The target is a bacterial NIF system FeS cluster assembly protein with a NifU C-terminal domain: MTKSPIQSEVERVLDAMRPVIQEDGGDIELVSVDEAGNVKIRFQGACVSCPSRAMTLQSLIERNLREYVPGFASVTAEEA

The starting binder is an antibody Fv: VH: QVQLQQSGPELVRPGASVKMSCKASGYTFDDEVIHWVKQRPGQALEWIGMIITDTGSATLNQKFRGKATLNVDKSSNTAYMQLSSLTSEDSAVYYCARIYNGKSYWGQGTTLTVSS VL: DIQMTQSPASLSASVGETVTITCRASENVNFFLTWYQQKQGKSPQLLVYNADSLAEGVPSRFSGSGSGTQFSLKINSLQPEDFGGYFCQHSLGEPLTFGGGTKLEVK

Structure prediction before any mutation:
């Protein structure tokens, strides 16, 4: 199946942010984006072992998506 | 019709505190962010911080820790910023702003004058 | 903190001219760069977000370009309403920082 327009924009944002996240030894994976704009992510590496870092990164991601990606509704992190 | 209406100008003495408001109309605060920005005359803008309107969780620029406190009252659809221990360096125009879906909505600014 | 260096600080031009304003980030901000216009005594207005996307209602004579650390705002065929202040801001991470601004004045 082809990706939805919003999934493509979400992927673009997440990919642009990954170098900064990876510099700290963590990473992020896109799990899903539904048609209503609900985004699910999963933290990896150092982000898994530091919940406060993961929350800070999720807040940063959410701000960029909400402000600059039309159709965005929410972002949640998959629980490990 | 989305608007951010800020409180009026303030003239205060050094050492005092001031609390400014930013009231939203045309929409109801939801899971979003209100930014606060300082601009001294003839100078660049400075980002003070932001507050998530749903949770009241604030993030401040380190430069403004101990100076600014951000709050939100969802029932009145209003965000607040308090500035403490005022000095002449705090004299500026202060803006609140919402950025959503590639659009920006700015308050009209609150002018603060700190004078002895 | 990521520093934004904007040039020129001031610029004189005539109606109908084309001008370019630049912004350099001290660190790679990818495409997380916005441009604002601010008229004297007024609130800022969003012109460009994500480096090259025009905000709603912004005339097509405005264009943004660049990525990483080097960005430009170009204004083709200046109109009288285009004179005023311009500044960039990165939105990659906190703190969000602004460029020093460019005053665009009528010659």
């Amino acid at each position: 199946m082809t990706k939805s327009p919003i999934q493509s924009e979400v992927e673009r944002v997440l990919d642009a942010m990954r170098p900064v996240i990876q510099e700290d030894g963590g990473d992020i994976e896109l799990v899903s984006v539904d048609e209503a704009g609900n985004v699910k992510i999963r933290f990896q590496g150092a982000c898994v072992s530091c919940p406060s870092r993961a929350m800070t990164l999720q807040s940063l991601i959410e701000r960029n998506l909400r402000e600059y990606v039309p159709g965005f509704a929410s972002v949640t992190a998959e629980e490990a | 019709q989305v608007q951010l209406q800020q409180s009026g100008p303030e003239l205060v003495r050094p050492g005092a505190s001031v609390k400014m408001s930013c009231k939203a109309s045309g929409y109801t605060f939801d899971d979003e962010v209100i930014h606060w920005v300082k601009q001294r005359p003839g100078q660049a803008l400075e980002w003070i911080g932001m507050i998530i309107t749903d949770t009241g969780s604030a993030t401040l620029n380190q430069k403004f820790r101990g100076k600014a406190t951000l709050n939100v009252d969802k029932s009145s659809n209003t965000a607040y910023m308090q500035l403490s221990s005022l000095t002449s360096e705090d004299s500026a125009v202060y803006y609140c702003a919402r950025i959503y879906n590639g659009k920006s909505y700015w308050g009209q600014g609150t002018t603060l004058t700190v004078s002895s | 903190d990521i520093q934004m260096t904007q040039s020129p600080a001031s610029l004189s031009a005539s109606v109908g001219e084309t001008v370019t304003i630049t912004c350099r980030a001290s660190e790679n901000v990818n495409f997380f760069l916005t441009w604002y216009q601010q008229k004297q005594g007024k609130s800022p207005q969003l012109l460009v977000y994500n480096a090259d996307s025009l905000a709603e209602g912004v005339p097509s004579r405005f264009s943004g370009s660049g990525s990483g650390t080097q960005f430009s705002l170009k204004i083709n065929s200046l109109q009288p309403e285009d004179f005023g202040g311009y500044f960039c801001q990165h939105s990659l991470g906190e703190p969000l920082t602004f460029g020093g601004g460019t005053k665009l004045e009528v010659k």

The site is mostly helical. Light-chain loops cover a greasy patch at target Val13, Ala16, Met17 and Val20, while both chains meet target Arg63, Glu67 and Tyr68. Numbering is sequential along each chain, with no antibody scheme. All structures and binding outcomes here come from computation, and none is measured. Each round modifies the parent, the best design so far.

## Round 1

What does light-chain Leu92His + Leu96Tyr do?

Result: A large predicted loss. In the parent, the leucines touch target Val20 and Arg63, respectively. The variant cannot be placed reliably, so crowding by the two rings is only a guess.

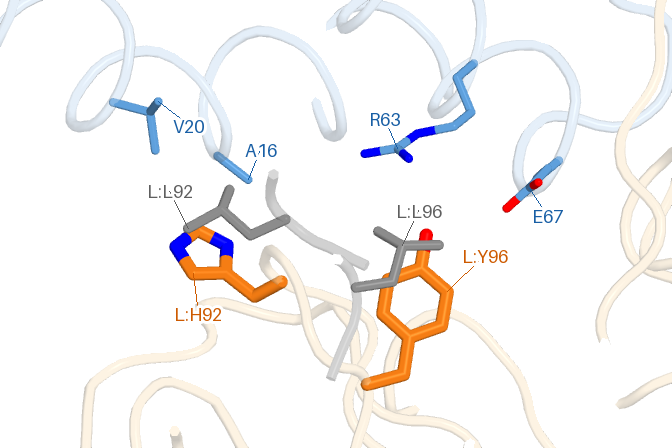
Light-chain Leu92His + Leu96Tyr near target Val20 and Arg63, with old side chains gray, new ones orange and target residues blue. The close-ups each come from a single predicted structure, whose polar contacts are dashed; the description keeps to bonds found in a majority of the models.

## Round 2

How does heavy-chain Asp31Gln + Tyr100Gln fare with light-chain Asn50Asp + Leu92Asp?

Result: It ranks far lower, with no trustworthy pose. Heavy-chain Asp31's salt bridge and Tyr100's packing both involve target Arg66 in the parent. Removing these side chains, or putting charge beside nonpolar target Val20, could be responsible.

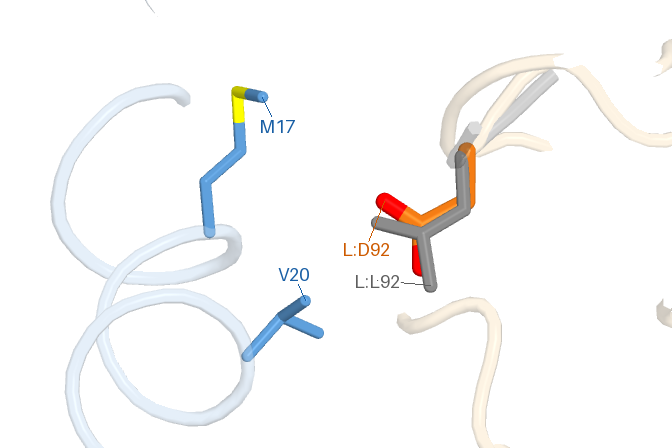
Light-chain Leu92Asp, overlaid on the parent's pose, near target Met17 and Val20.

## Round 3

What follows from light-chain Tyr49Ile + Leu92Phe?

Result: Predicted binding is reduced. Light-chain Ile49 still meets target Tyr68, and Phe92 still meets target Val20. The contacts do not explain the loss, though shape may matter as well as hydrophobicity.

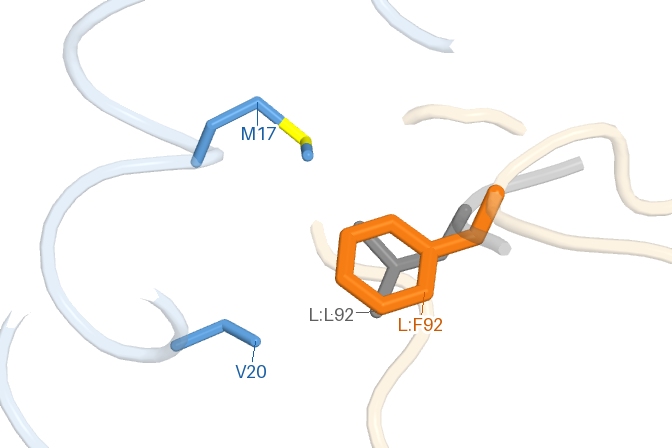
Light-chain Leu92Phe beside target Met17 and Val20.

## Round 4

Where does heavy-chain Val33Tyr + light-chain Gly93Ile rank?

Result: Far higher, and it becomes the parent. Both old residues only graze the target. Heavy-chain Tyr33 now rests against target Arg63 and hydrogen-bonds to the backbone of target Ser59. Light-chain Ile93 reaches target Leu60, and the Leu92 backbone gains a hydrogen bond to target Arg63. The larger side chains probably fill empty space, but their shares cannot be separated.

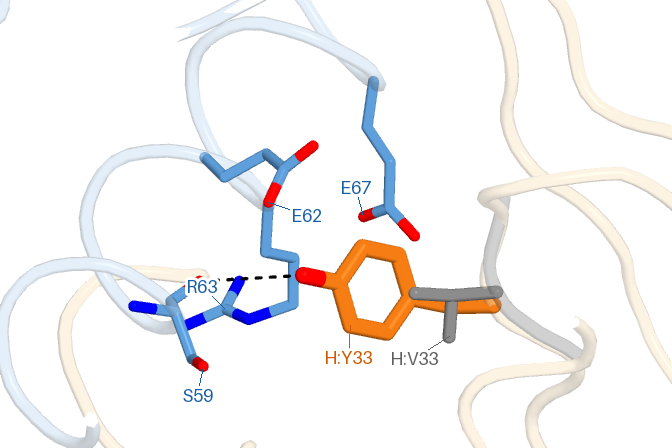
Heavy-chain Val33Tyr with target Ser59, Glu62, Arg63 and Glu67.

## Round 5

What about heavy-chain Glu32Ser + Thr55Ser with light-chain Asn30Gly + Ser91Thr?

Result: A predicted gain, and all four substitutions carry forward. Light-chain Thr91 hydrogen-bonds to target Tyr68, where serine only packed, and keeps its backbone bond to target Arg63 but not Asn64. Light-chain Gly30 largely gives up target Ala16, and the heavy-chain serines make little or no contact. The new bond may help, but is not tested alone.

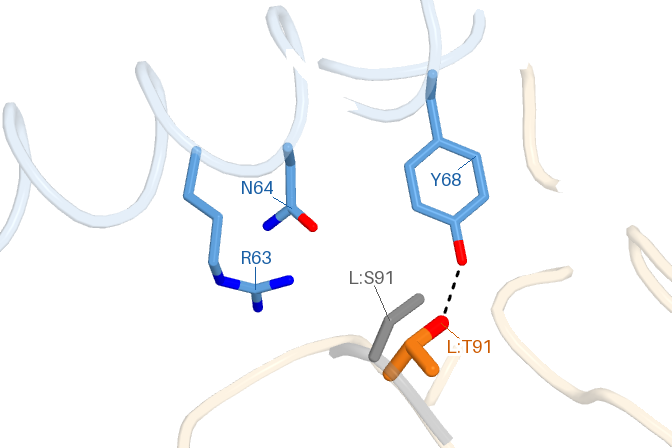
Light-chain Ser91Thr with target Arg63, Asn64 and Tyr68.

## Round 6

How does heavy-chain Ser32Asp + light-chain Phe31Asp compare?

Result: It scores below the parent. Light-chain Phe31 spans target Arg12, Val13, Ala16 and Tyr68, whereas aspartate keeps only Arg12, adding a salt bridge. Heavy-chain position 32 stays peripheral. An exposed ion pair seems a poor trade for broad aromatic packing.

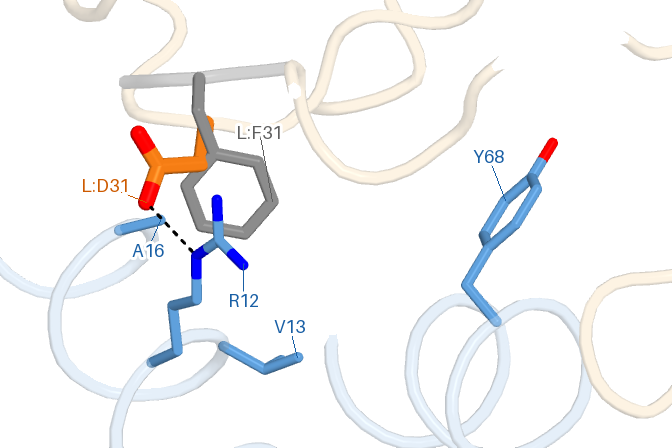
Light-chain Phe31Asp with target Arg12, Val13, Ala16 and Tyr68.

## Round 7

What comes of heavy-chain Asn101Val + light-chain Phe32Ile?

Result: The pair is predicted to be harmful. Light-chain Ile32 retains target Ala16 but loses the ring's reach to Met17, Asn64 and Tyr68. Heavy-chain Val101 adds contact with target Val69, yet neighboring Gly102 loses its backbone bond to target Glu67. Either loss could outweigh the added contact.

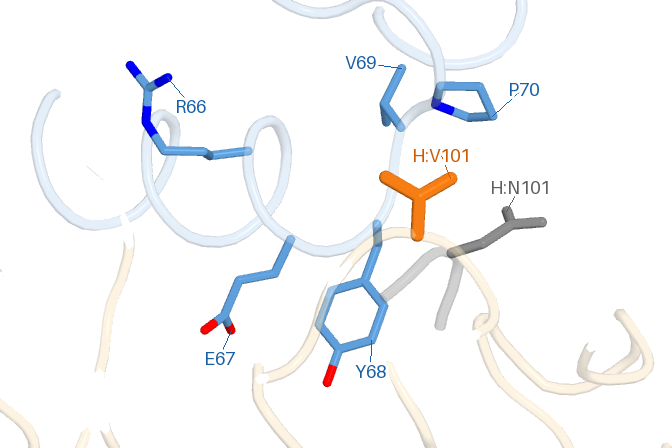
Heavy-chain Asn101Val beside target Arg66 through Pro70.

## Round 8

What is the effect of heavy-chain Asp31Glu + Tyr100Asp?

Result: Predicted binding is essentially unchanged, and the parent stays. Heavy-chain position 31 loses its salt bridge to target Arg66, and position 100 its packing against target Pro70. Neither contact appears essential.

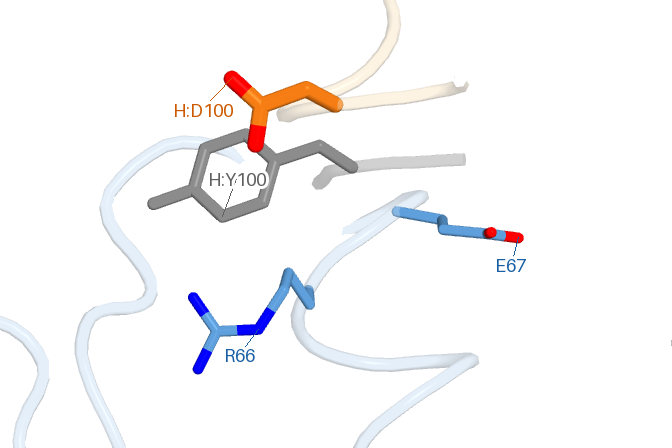
Heavy-chain Tyr100Asp near target Arg66 and Glu67, with the parent overlaid on the variant's pose.

## Round 9

How does heavy-chain Asp31Phe + Ser32Gly do with light-chain Phe32Tyr + Ile93Thr?

Result: It scores far below the parent, and its placement is uncertain. The substitutions add a hydroxyl to the tightly surrounded light-chain Phe32 ring, put a polar group by target Leu60 and remove the charge facing target Arg66. No single cause can be assigned.

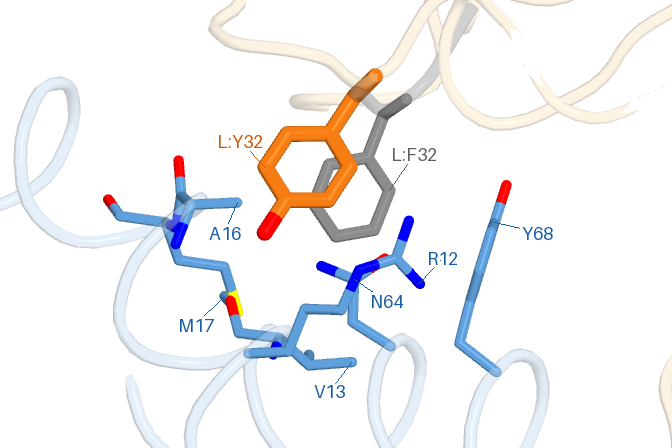
Light-chain Phe32Tyr, overlaid on the parent's pose, near target Ala16, Met17, Asn64 and Tyr68.

## Round 10

What happens with light-chain Asn28Ala + Phe32Tyr + Thr91Lys + Ile93Glu?

Result: Predicted binding is sharply reduced, and no dependable pose emerges. In the parent, light-chain Asn28 touches target Pro19, Thr91 bonds to target Arg63 and Tyr68, and Ile93 covers target Leu60. Charges may fit these close quarters badly, and the added ring hydroxyl is again a suspect.

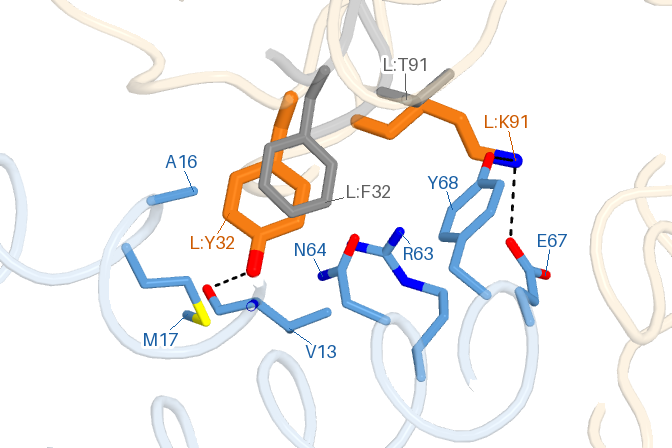
Light-chain Phe32Tyr + Thr91Lys near target Met17, Arg63, Asn64 and Tyr68.

## Round 11

Where does heavy-chain Ile99Val + light-chain Leu92Pro land?

Result: Far below the parent. Heavy-chain Val99 still touches target Glu67 and Tyr68. Light-chain Pro92 loses packing on target Met17 and Val20 and a backbone bond to target Asn64, while light-chain Phe31 slips off target Arg12 and Val13. Short, rigid proline plausibly unsettles this patch.

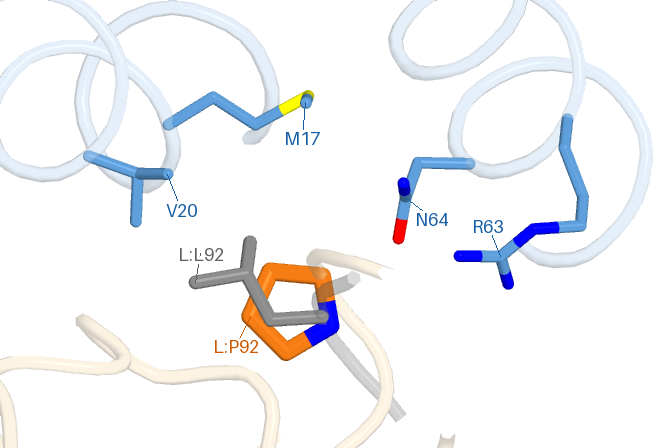
Light-chain Leu92Pro with target Met17, Val20, Arg63 and Asn64.

## Round 12

What does heavy-chain Tyr33Met + light-chain Leu92Thr bring?

Result: A large predicted loss. Heavy-chain Met33 preserves the contacts with target Arg63, Arg66 and Glu67. Light-chain Thr92, like proline, loses target Met17, Val20 and Asn64. That repetition points toward leucine's importance, without clearing the methionine.

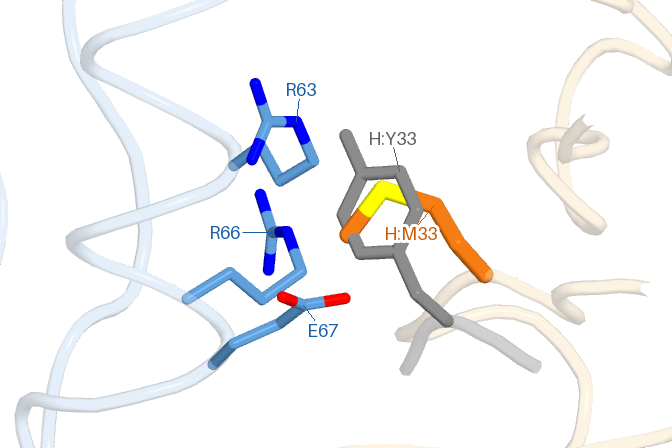
Heavy-chain Tyr33Met with target Arg63, Arg66 and Glu67.

## Round 13

How does heavy-chain Tyr33Glu + light-chain Glu94Gln rank?

Result: Far lower, with no credible pose. Glutamine cannot keep light-chain Glu94's salt bridge to target Arg63. Heavy-chain Glu33 replaces a packing ring with an acid, near two target arginines but also near acidic target Glu67. Either substitution could be costly.

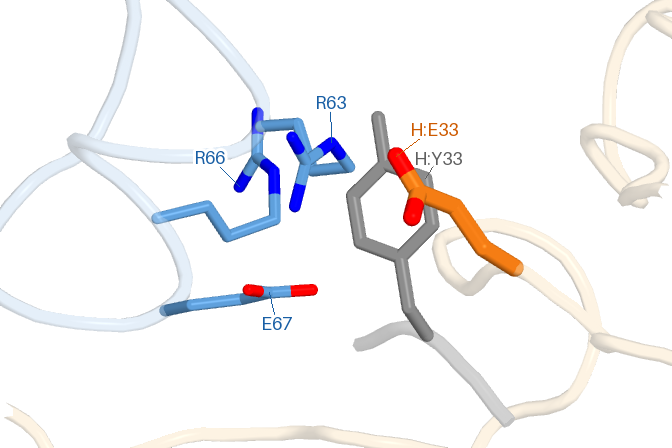
Heavy-chain Tyr33Glu near target Arg63, Arg66 and Glu67.

## Round 14

What results from heavy-chain Asp30Thr + Asn101Asp?

Result: Predicted binding is improved, making this the parent. Heavy-chain position 30 has no steady target contact either way. Heavy-chain Asp101, like asparagine, bonds backbone to backbone with target Glu67 and touches target Pro70. Some packing on target Arg66 and Glu67 disappears elsewhere, so the contacts leave the gain unexplained.

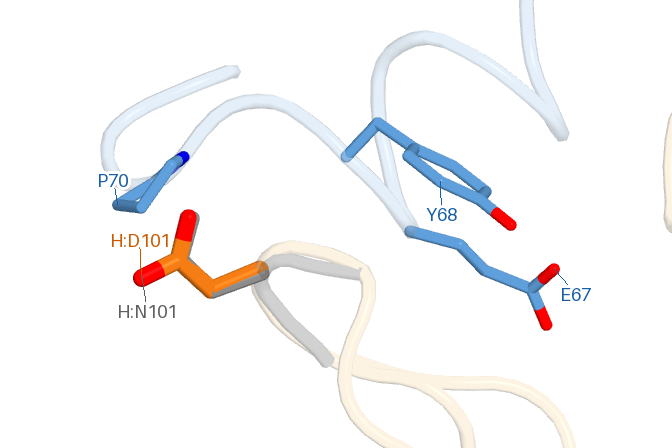
Heavy-chain Asn101Asp with target Glu67, Tyr68 and Pro70.

## Round 15

What about heavy-chain Tyr100Gly + Asp101Ala?

Result: It ranks far lower. Heavy-chain Ala101 keeps aspartate's contacts, but Gly100 loses target Pro70, and several light-chain contacts shift. Since round 8 tolerates aspartate at position 100, a more flexible loop is a likelier explanation than the missing ring itself.

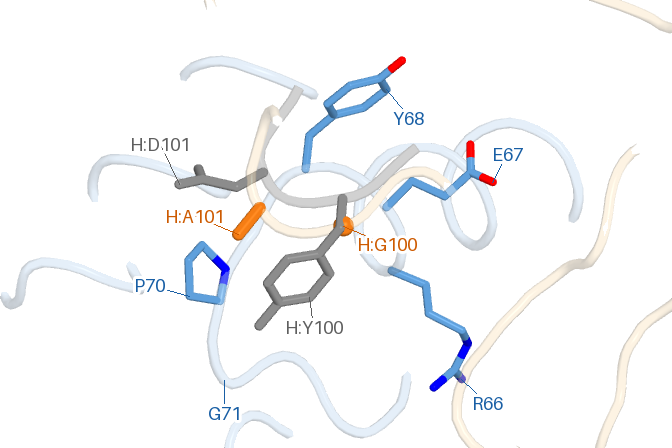
Heavy-chain Tyr100Gly + Asp101Ala beside target Arg66 through Gly71.

## Round 16

What does heavy-chain Tyr33Phe + light-chain Phe31Tyr do?

Result: It scores below the parent. Heavy-chain Phe33 still lies against target Arg63 and Arg66. Light-chain Tyr31 gains a hydrogen bond to the target Val13 backbone but loses packing on Val13 and Tyr68. Heavy-chain Ile99 also leaves target Tyr68. Lost packing may outweigh the bond.

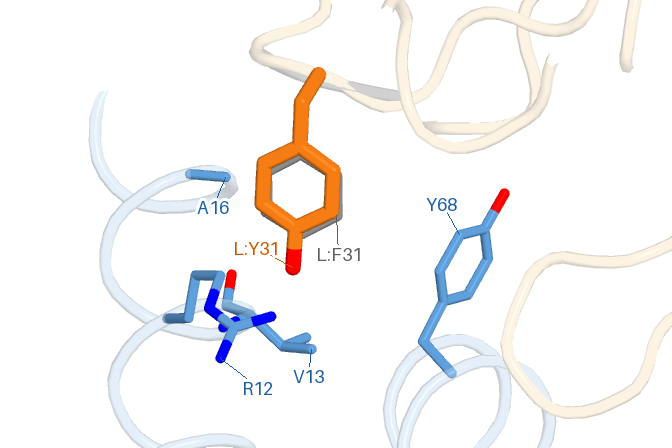
Light-chain Phe31Tyr with target Arg12, Val13, Ala16 and Tyr68.

## Round 17

How does heavy-chain Asp101Asn + light-chain Ile93Leu compare?

Result: It ranks about level, so the parent stays. Heavy-chain Asn101 makes the same contacts as aspartate. Light-chain Leu93 keeps target Leu60 and adds Val20, while light-chain Glu94 packs less against target Arg63. Both substitutions may be harmless, or they may offset each other.

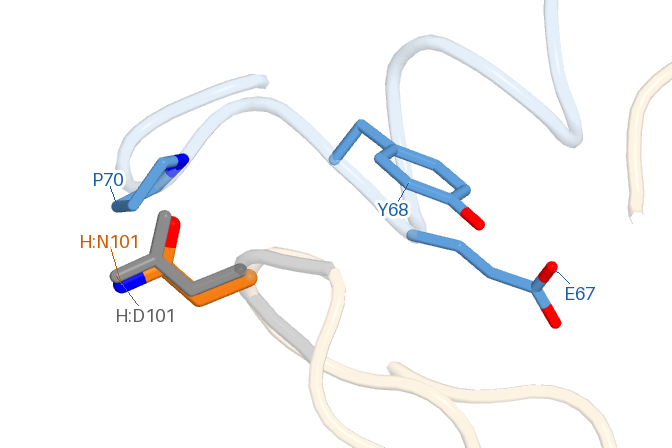
Heavy-chain Asp101Asn with target Glu67, Tyr68 and Pro70.

## The best design

The round 14 design is best overall, ranking far above the start with a confidently predicted interface. It carries heavy-chain Asp30Thr + Glu32Ser + Val33Tyr + Thr55Ser + Asn101Asp and light-chain Asn30Gly + Ser91Thr + Gly93Ile.

Its sequence: VH: QVQLQQSGPELVRPGASVKMSCKASGYTFTDSYIHWVKQRPGQALEWIGMIITDSGSATLNQKFRGKATLNVDKSSNTAYMQLSSLTSEDSAVYYCARIYDGKSYWGQGTTLTVSS VL: DIQMTQSPASLSASVGETVTITCRASENVGFFLTWYQQKQGKSPQLLVYNADSLAEGVPSRFSGSGSGTQFSLKINSLQPEDFGGYFCQHTLIEPLTFGGGTKLEVK

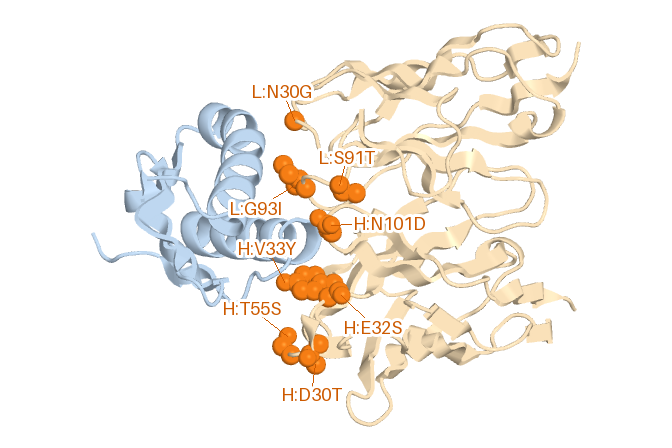
The whole final complex, with the target pale blue, the binder pale orange and side chains that differ from the start as orange spheres.

## What the target wants

The predictions favor close nonpolar packing from target Val13 to Val20, supplied by light-chain Phe31, Phe32 and Leu92. Every variant that replaces one of these ranks lower, although each includes other substitutions. Light-chain position 93 suits isoleucine or leucine against target Leu60.

Around target Arg63, the favored arrangement is heavy-chain Tyr33 and light-chain Leu96 for packing, light-chain Glu94 for a salt bridge, and backbone bonds from light-chain positions 91 and 92. Small, polar light-chain Thr91 also bonds to target Tyr68. Target Glu67 is held by heavy-chain His35, Ile99 and the backbone of positions 101 and 102, with aspartate or asparagine at 101.

Heavy-chain positions 31 and 100 look more forgiving. The predictions argue against charge or shortened side chains on the greasy patch, hydroxyls on its two phenylalanines, and stripping heavy-chain positions 100 and 101 down together.